# Editing an antibody Fv against a DUF6922 domain

The binder covers a surface built from loops and short stretches of helix, where arginines and lysines lie among exposed aromatic side chains. This surface belongs to a DUF6922 domain-containing protein from Bacillota, and the binder is an antibody Fv with chains VH and VL. All structures and binding effects described here are computed, not measured.

Target sequence: MKKTIPERFKIYFWDVNIDEIDLEKHKRFVIERILNYGDHQALFWLKENYDETMIKEAVKKSRNLTRKTARFWQAYFNLSEEEMRCFTKF

Starting design: VH: EVQLVESGGGLVQPGGSLRLSCAASEIIHNNPDSRWVRQAPGKGLEWVSDIDIDGEIDYADSVKGRFSISRDNSKNTMYLQMSDLRAEDTAVYYCARDRSTLDSPEFVWGQGTTVTVSS VL: DIQMTQSPASLSASVGDRVTISCQASQDINDDLNWYQHKPGRAPKLLIFDADNLHTGVPSRFSGSGSGTHFTLTISSLQPEDIATYYCLQDHIYPYTFGGGTKVEIK

Computed backbone of the complex, before any changes:
Amino acid sequence: MKKTIPERFKIYFWDVNIDEIDLEKHKRFVIERILNYGDHQALFWLKENYDETMIKEAVKKSRNLTRKTARFWQAYFNLSEEEMRCFTKF
Amino acid sequence: EVQLVESGGGLVQPGGSLRLSCAASEIIHNNPDSRWVRQAPGKGLEWVSDIDIDGEIDYADSVKGRFSISRDNSKNTMYLQMSDLRAEDTAVYYCARDRSTLDSPEFVWGQGTTVTVSS
Amino acid sequence: DIQMTQSPASLSASVGDRVTISCQASQDINDDLNWYQHKPGRAPKLLIFDADNLHTGVPSRFSGSGSGTHFTLTISSLQPEDIATYYCLQDHIYPYTFGGGTKVEIK
Repeated sequence: MKKTIPERFKIYFWDVNIDEIDLEKHKRFVIERILNYGDHQALFWLKENYDETMIKEAVKKSRNLTRKTARFWQAYFNLSEEEMRCFTKF
Repeated sequence: EVQLVESGGGLVQPGGSLRLSCAASEIIHNNPDSRWVRQAPGKGLEWVSDIDIDGEIDYADSVKGRFSISRDNSKNTMYLQMSDLRAEDTAVYYCARDRSTLDSPEFVWGQGTTVTVSS
Repeated sequence: DIQMTQSPASLSASVGDRVTISCQASQDINDDLNWYQHKPGRAPKLLIFDADNLHTGVPSRFSGSGSGTHFTLTISSLQPEDIATYYCLQDHIYPYTFGGGTKVEIK
């Protein structure tokens, strides 16, 4: 049986059919949404489903992180601004 | 499926003002990246302005100081307020908004609205 | 501002030909280069994003390559429906800028 997004987190995925989400195929999309909008429970769930390397790659390549989210994870992963797509536009 | 409809184009004299609207057919709860792109007759595409998820804004040099992008999430609508219009602003104006998809960011585009600046 | 120089300005090719369009950025834009197809009377259509990623629903005959300052769009086997003007767009740093366009015609 495929893992799915827990019902309690559906509010973070308002613009898609959550049943169409494949946690492996759509990992960047899922990671972005939880990093931007998720609470502590959602972040804990995210870390249970994606290792730190996968999360780091999403942080580096995403165009859709808020600056607050991007700055937090920049510090957490010790990344330069030029490594992060969210910061290059400025 | 989200559809975008631009409105507010028309004929205006140089120095005049217009406000373009870009209405989405469905509620978009998150402030997705949104932009205006224009094409003057016989010319290529020109990026005009963006407003991002954090509300940060920038403009093409050619319109900076004259155009203002904004959005009203309660109306699910983005705007382009154009002031001090000039003949070179004559174009078809397209709006586009990011609709975060499962595979990649996808910009949904409207069909365009025509602005003609002529005396 | 980043200048995007697109070449050729126009080209004419036969159905089935391989077509290559280039785009040069005035400074390093990593892979933040997108390709659009624009047909008269229609909205622009995204083909390739982030230099080499095929957008959903775009035929596999389209491909992109490059990084840094030099990028290409390739149509492996030109079809009649590919008649359009093609634009690159850098979305690396504001203000975002389009290339001048390449008009593709069938002989």

Numbering is sequential along each chain. Binder residues carry the prefix VH or VL, and all others belong to the target. Each step is compared with the current lead, the best design up to that point.

## 1. VL I93->K

VL I93, in CDR-L3, rests against K89 and F90 at the target's C-terminus. Replacing it with lysine is computed to be favorable, and the edit enters the lead. The lysine only grazes T88, K89 and F90, so the contacts do not explain the gain.

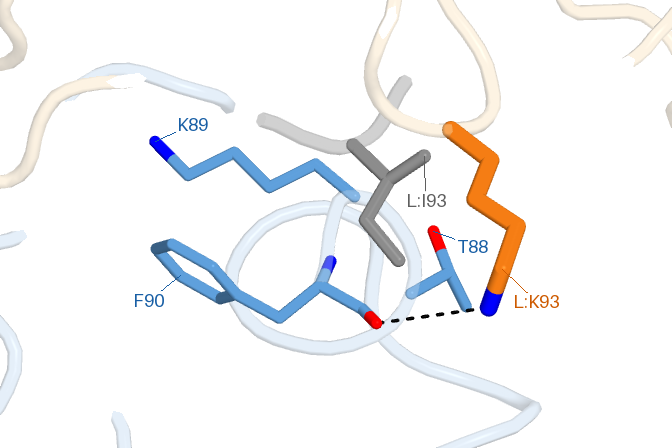
VL I93->K beside target T88, K89 and F90, with the old side chain gray, the new one orange and target residues blue. In every panel, a dashed line is a polar contact in that particular model; the discussion ignores those that don't recur across predictions.

## 2. VH T101->Y and VL Y96->F

VH T101, in CDR-H3, lies against F29, and VL Y96, in CDR-L3, against K89. Together the edits are predicted to be neutral, and neither is kept. Both new rings retain those partners, while VH H29 loses contact with W14. The hydroxyl of VL Y96 may be dispensable, although opposing effects could be cancelling.

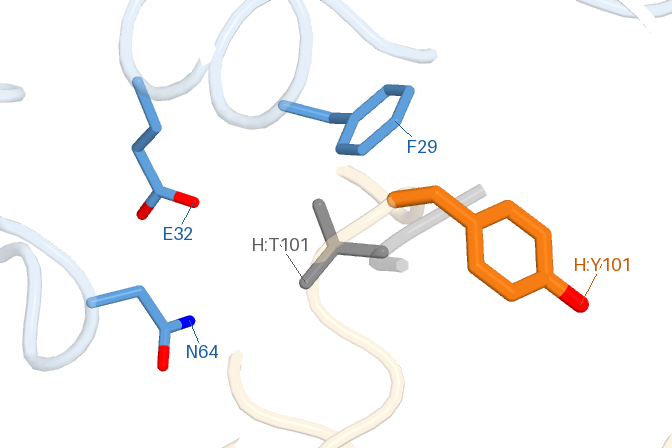
VH T101->Y with target F29, E32 and N64.

## 3. VL Y96->Q

Glutamine replaces the ring that touches K89. The result is a large predicted loss, and the tyrosine stays. VL Q96 scarcely reaches R63, and although salt bridges form elsewhere, packing against R63, T88 and F90 is lost. The ring probably supports the surrounding interface.

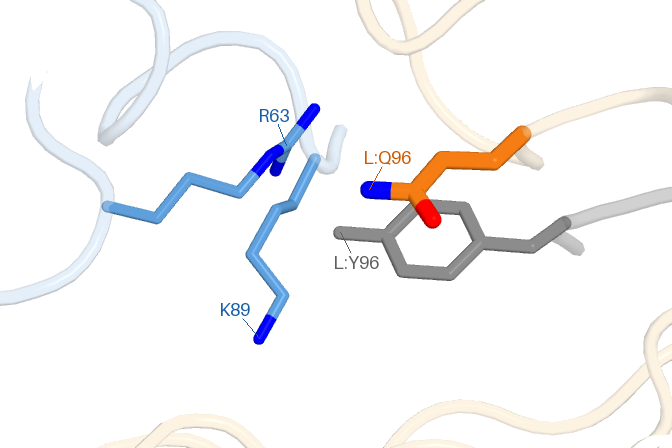
VL Y96->Q with target R63 and K89.

## 4. VH I53->K

VH I53, in CDR-H2, sits against T66. Predicted affinity falls with lysine, so the lead is unchanged. The new side chain hydrogen-bonds to the backbone of R63 and touches N64, but gives up T66. These polar contacts apparently cannot replace a compact hydrophobic fit.

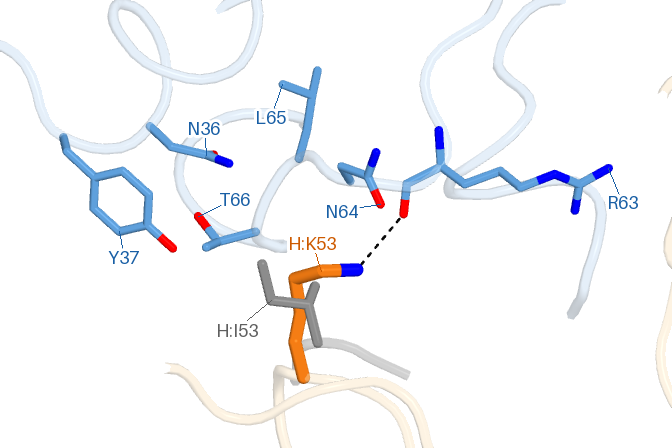
VH I53->K with target R63, N64, L65 and T66.

## 5. VH D98->E

VH D98, in CDR-H3, only brushes N64. Lengthening it to glutamate is predicted to be beneficial, and the edit is carried forward. VH E98 forms a salt bridge with R63 and a hydrogen bond with N64, suggesting that the extra methylene brings the carboxylate within reach. VH D33 also pairs with R63, while VL D91 loosens its contact with that arginine and gains a bridge to R85.

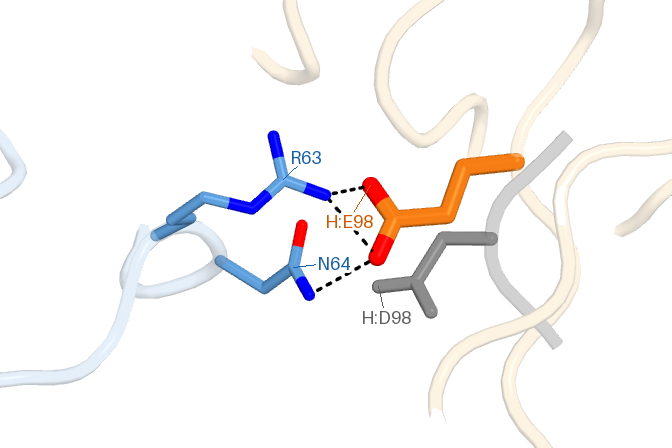
VH D98->E with target R63 and N64.

## 6. VH S100->D

VH S100, in CDR-H3, makes faint contact with F29 and R33. Aspartate leaves predicted affinity about level and is not adopted. It pairs with R28 and lies against F29, but also approaches the negative E32, so attraction and repulsion may offset each other.

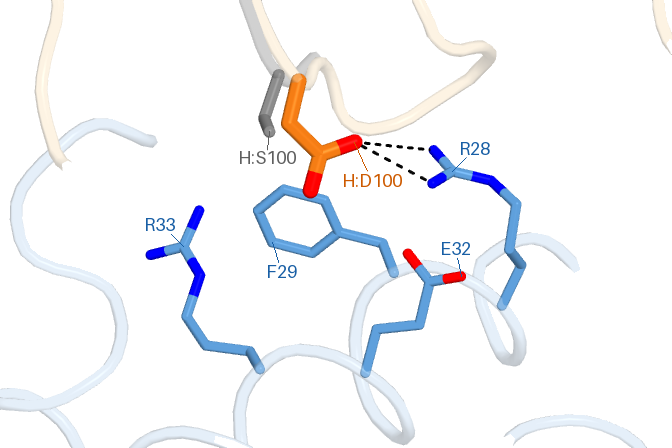
VH S100->D with target R28, F29, E32 and R33.

## 7. VL D32->A

VL D32, in CDR-L1, lies along R85 and forms a salt bridge with it. Truncation to alanine is predicted to be neutral, and the lead keeps aspartate. Little contact with R85 survives at this position, but VL D50 and VL D91 also pair with that arginine, which may make the bridge redundant.

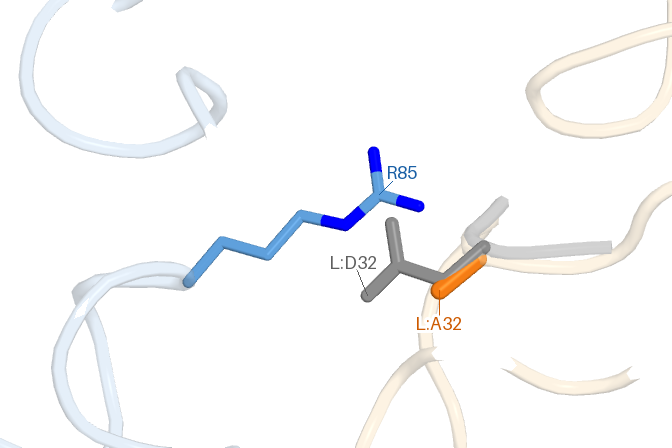
VL D32->A with target R85.

## 8. VH I53->V

The isoleucine against T66 is shortened by one carbon. This edit is expected to hurt and is dropped. Valine still touches T66, so the list of contacts offers no explanation, though the smaller side chain may fill the space less completely.

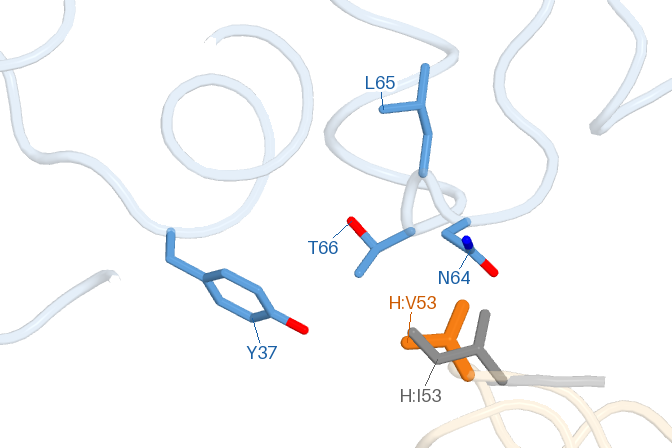
VH I53->V with target Y37, N64, L65 and T66.

## 9. VH D52->E

VH D52, in CDR-H2, forms a salt bridge with K89. Glutamate is computed to be unfavorable, leaving the lead as it is. The bridge persists and packing against K89 is added, so the contacts do not account for the loss. Perhaps the longer side chain must bend to reach a partner that is already close.

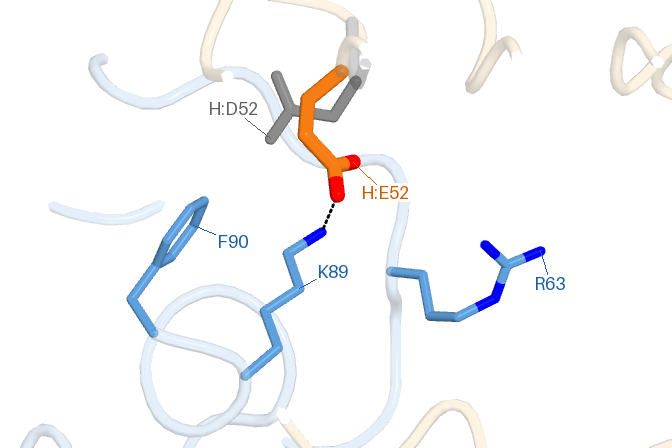
VH D52->E with target R63, K89 and F90.

## 10. VH D33->H

VH D33, in CDR-H1, is paired with R63. With histidine, predicted affinity falls sharply, and the edit is discarded. The ring makes only glancing contact with K89, and VH E98 also loses its bridge to R63. VL D32 and VL D50 take up the arginine instead, which suggests that it matters which carboxylates hold R63.

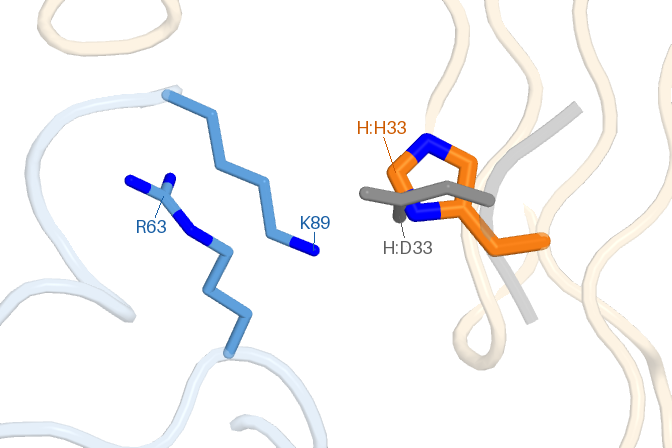
VH D33->H with target R63 and K89.

## 11. VH I53->T

Threonine keeps the branched shape of the residue against T66, but is smaller and polar. It is predicted to be strongly deleterious, and isoleucine remains. VH T53 hardly meets N64 or T66. Taken with lysine and valine, this suggests that the site needs both the bulk and the nonpolar shape of isoleucine.

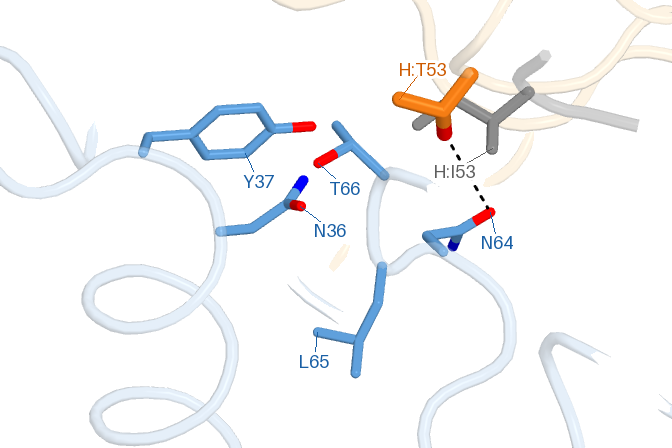
VH I53->T with target N36, Y37, N64, L65 and T66.

## 12. VL D50->E

VL D50, in CDR-L2, pairs with R85. Glutamate brings no clear predicted gain or loss and is not retained. It keeps R85 and also reaches R28, but an extra bridge that is probably exposed to water may be worth little.

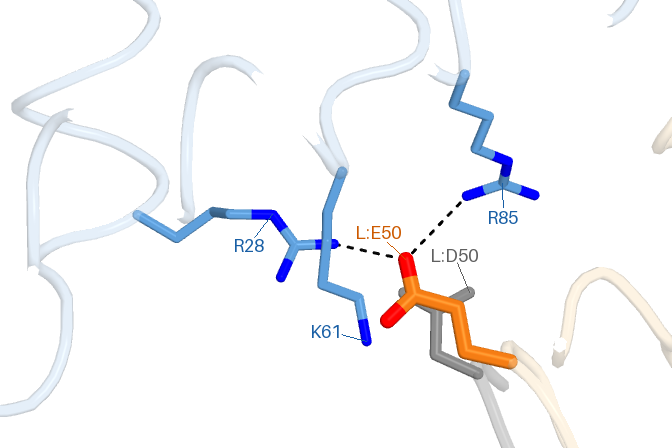
VL D50->E with target R28, K61 and R85.

## 13. VH D103->S

VH D103, in CDR-H3, forms a salt bridge with K25 and a hydrogen bond with H26. Serine is computed to make little difference, so the lead stands. It keeps only marginal contact with either residue, implying that these polar interactions contribute little overall.

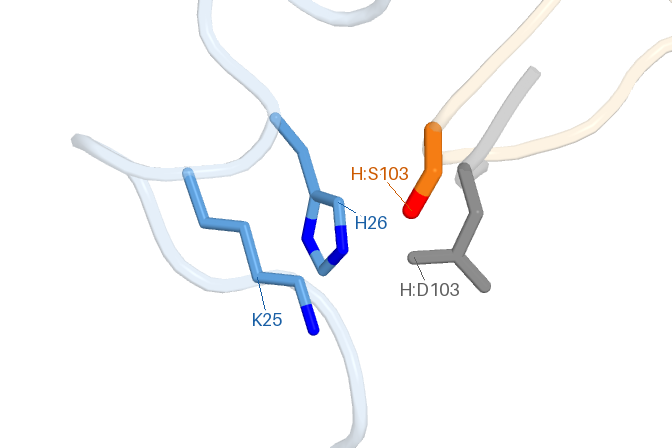
VH D103->S with target K25 and H26.

## 14. VL Y96->D

In the current lead, VL Y96 touches K89 only lightly. Aspartate is expected to hurt considerably and is left out. It gains a salt bridge with R63, but VH D33 loses its own, VL D50 releases R85, and VH E56 leaves F90. As with glutamine, removing the ring seems to disturb neighboring contacts, and an added charge does not compensate.

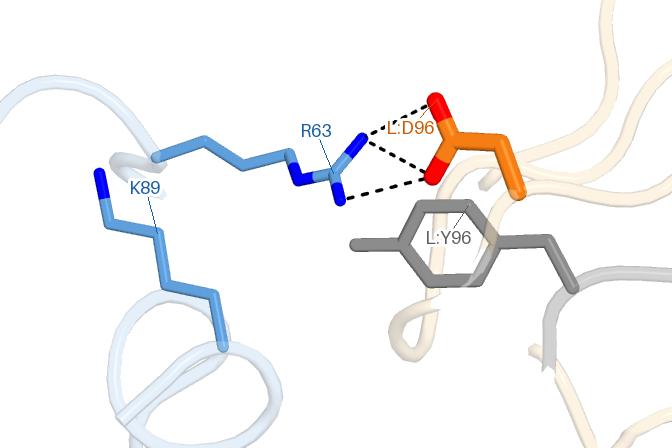
VL Y96->D with target R63 and K89.

## 15. VH S100->G

Glycine removes the side chain that skims F29 and R33. This is a predicted loss, and serine is retained. Slight contact with F29 remains, but VH D33 and VH E98 both lose their bridges to R63. Since aspartate is tolerated, a side chain here may serve mainly to restrain CDR-H3.

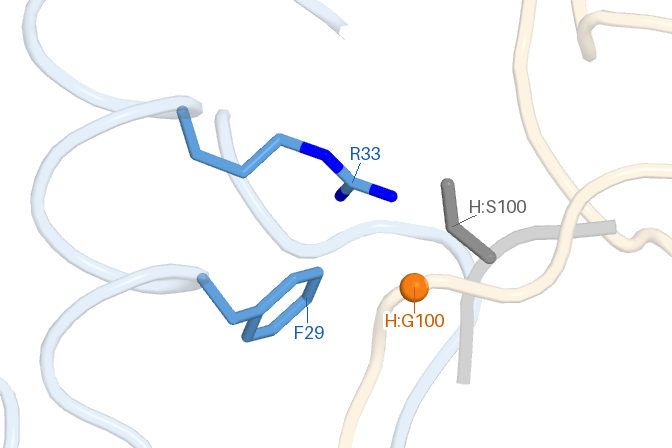
VH S100->G with target F29 and R33.

## 16. VH L102->P and VL H92->Y

VH L102, in CDR-H3, contacts V16, E20, I21, H26 and F29, while VL H92, in CDR-L3, makes a backbone hydrogen bond with K89. Predicted affinity rises with the pair, and both edits join the lead. Proline keeps V16, H26 and F29 and may stiffen its loop. Tyrosine preserves the backbone bond and adds packing against T88. Neither edit is tested alone, so the gain cannot be assigned to either.

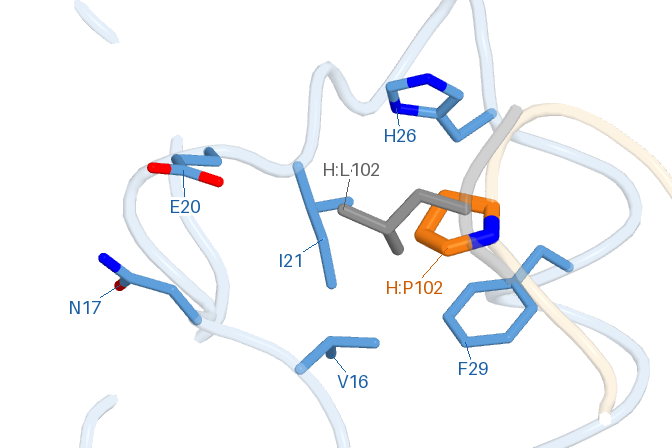
VH L102->P with target V16, E20, I21, H26 and F29.

## 17. VH D52->E

The aspartate paired with K89 is again lengthened, now in the updated lead. The edit is predicted to be deleterious and is not kept. Glutamate retains the bridge and lies against K89 and F90, but VH D54 loses its packing with R67. The agreement with step 9 suggests that the shorter acid fits this loop better.

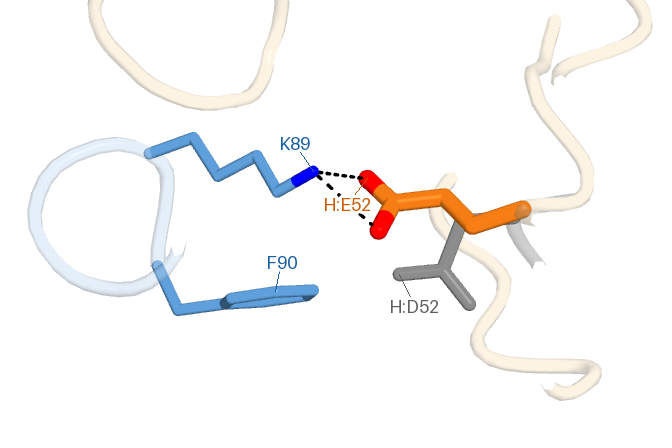
VH D52->E with target K89 and F90.

## The final design and what the target favors

The best design is the lead from step 16, carrying VH D98->E, VH L102->P, VL H92->Y and VL I93->K. Its predicted binding is far better than that of the start, and its interface is modelled with moderate confidence.

Final design: VH: EVQLVESGGGLVQPGGSLRLSCAASEIIHNNPDSRWVRQAPGKGLEWVSDIDIDGEIDYADSVKGRFSISRDNSKNTMYLQMSDLRAEDTAVYYCARERSTPDSPEFVWGQGTTVTVSS VL: DIQMTQSPASLSASVGDRVTISCQASQDINDDLNWYQHKPGRAPKLLIFDADNLHTGVPSRFSGSGSGTHFTLTISSLQPEDIATYYCLQDYKYPYTFGGGTKVEIK

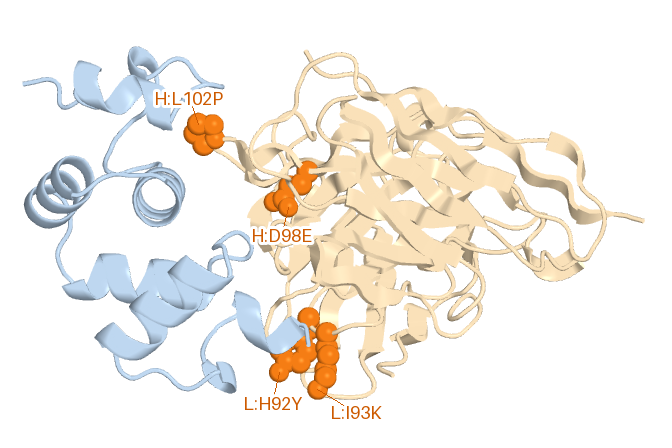
The final complex, with the target pale blue, the binder pale orange and the side chains that differ from the start as orange spheres.

The predictions favor well-placed acids around R63 and K89. Aspartate at VH 33 and glutamate at VH 98 hold R63, with the latter also reaching N64, while K89 is better served by aspartate than by glutamate at VH 52. Individual bridges to R85, R28 and K25 appear to matter less.

Shape counts alongside charge. The predictions favor isoleucine at VH 53 against T66 and an aromatic ring at VL 96. Proline at VH 102, against V16, H26 and F29, is favored jointly with tyrosine at VL 92, against T88. Lysine is preferred to isoleucine at VL 93, for reasons that remain unclear. Contacts from VH H29 and VH N30 around W14 and Y37, from VH D54 and VH E56 around R67, and from VL Y94 to K89 and F90 complete the modelled interface, but are not tested directly.

The changes to avoid, by these predictions, are a smaller or polar residue at VH 53, a nonaromatic polar residue at VL 96, histidine at VH 33 and glycine at VH 100. Although the surface is basic, a new salt bridge alone is no reliable sign of a predicted gain.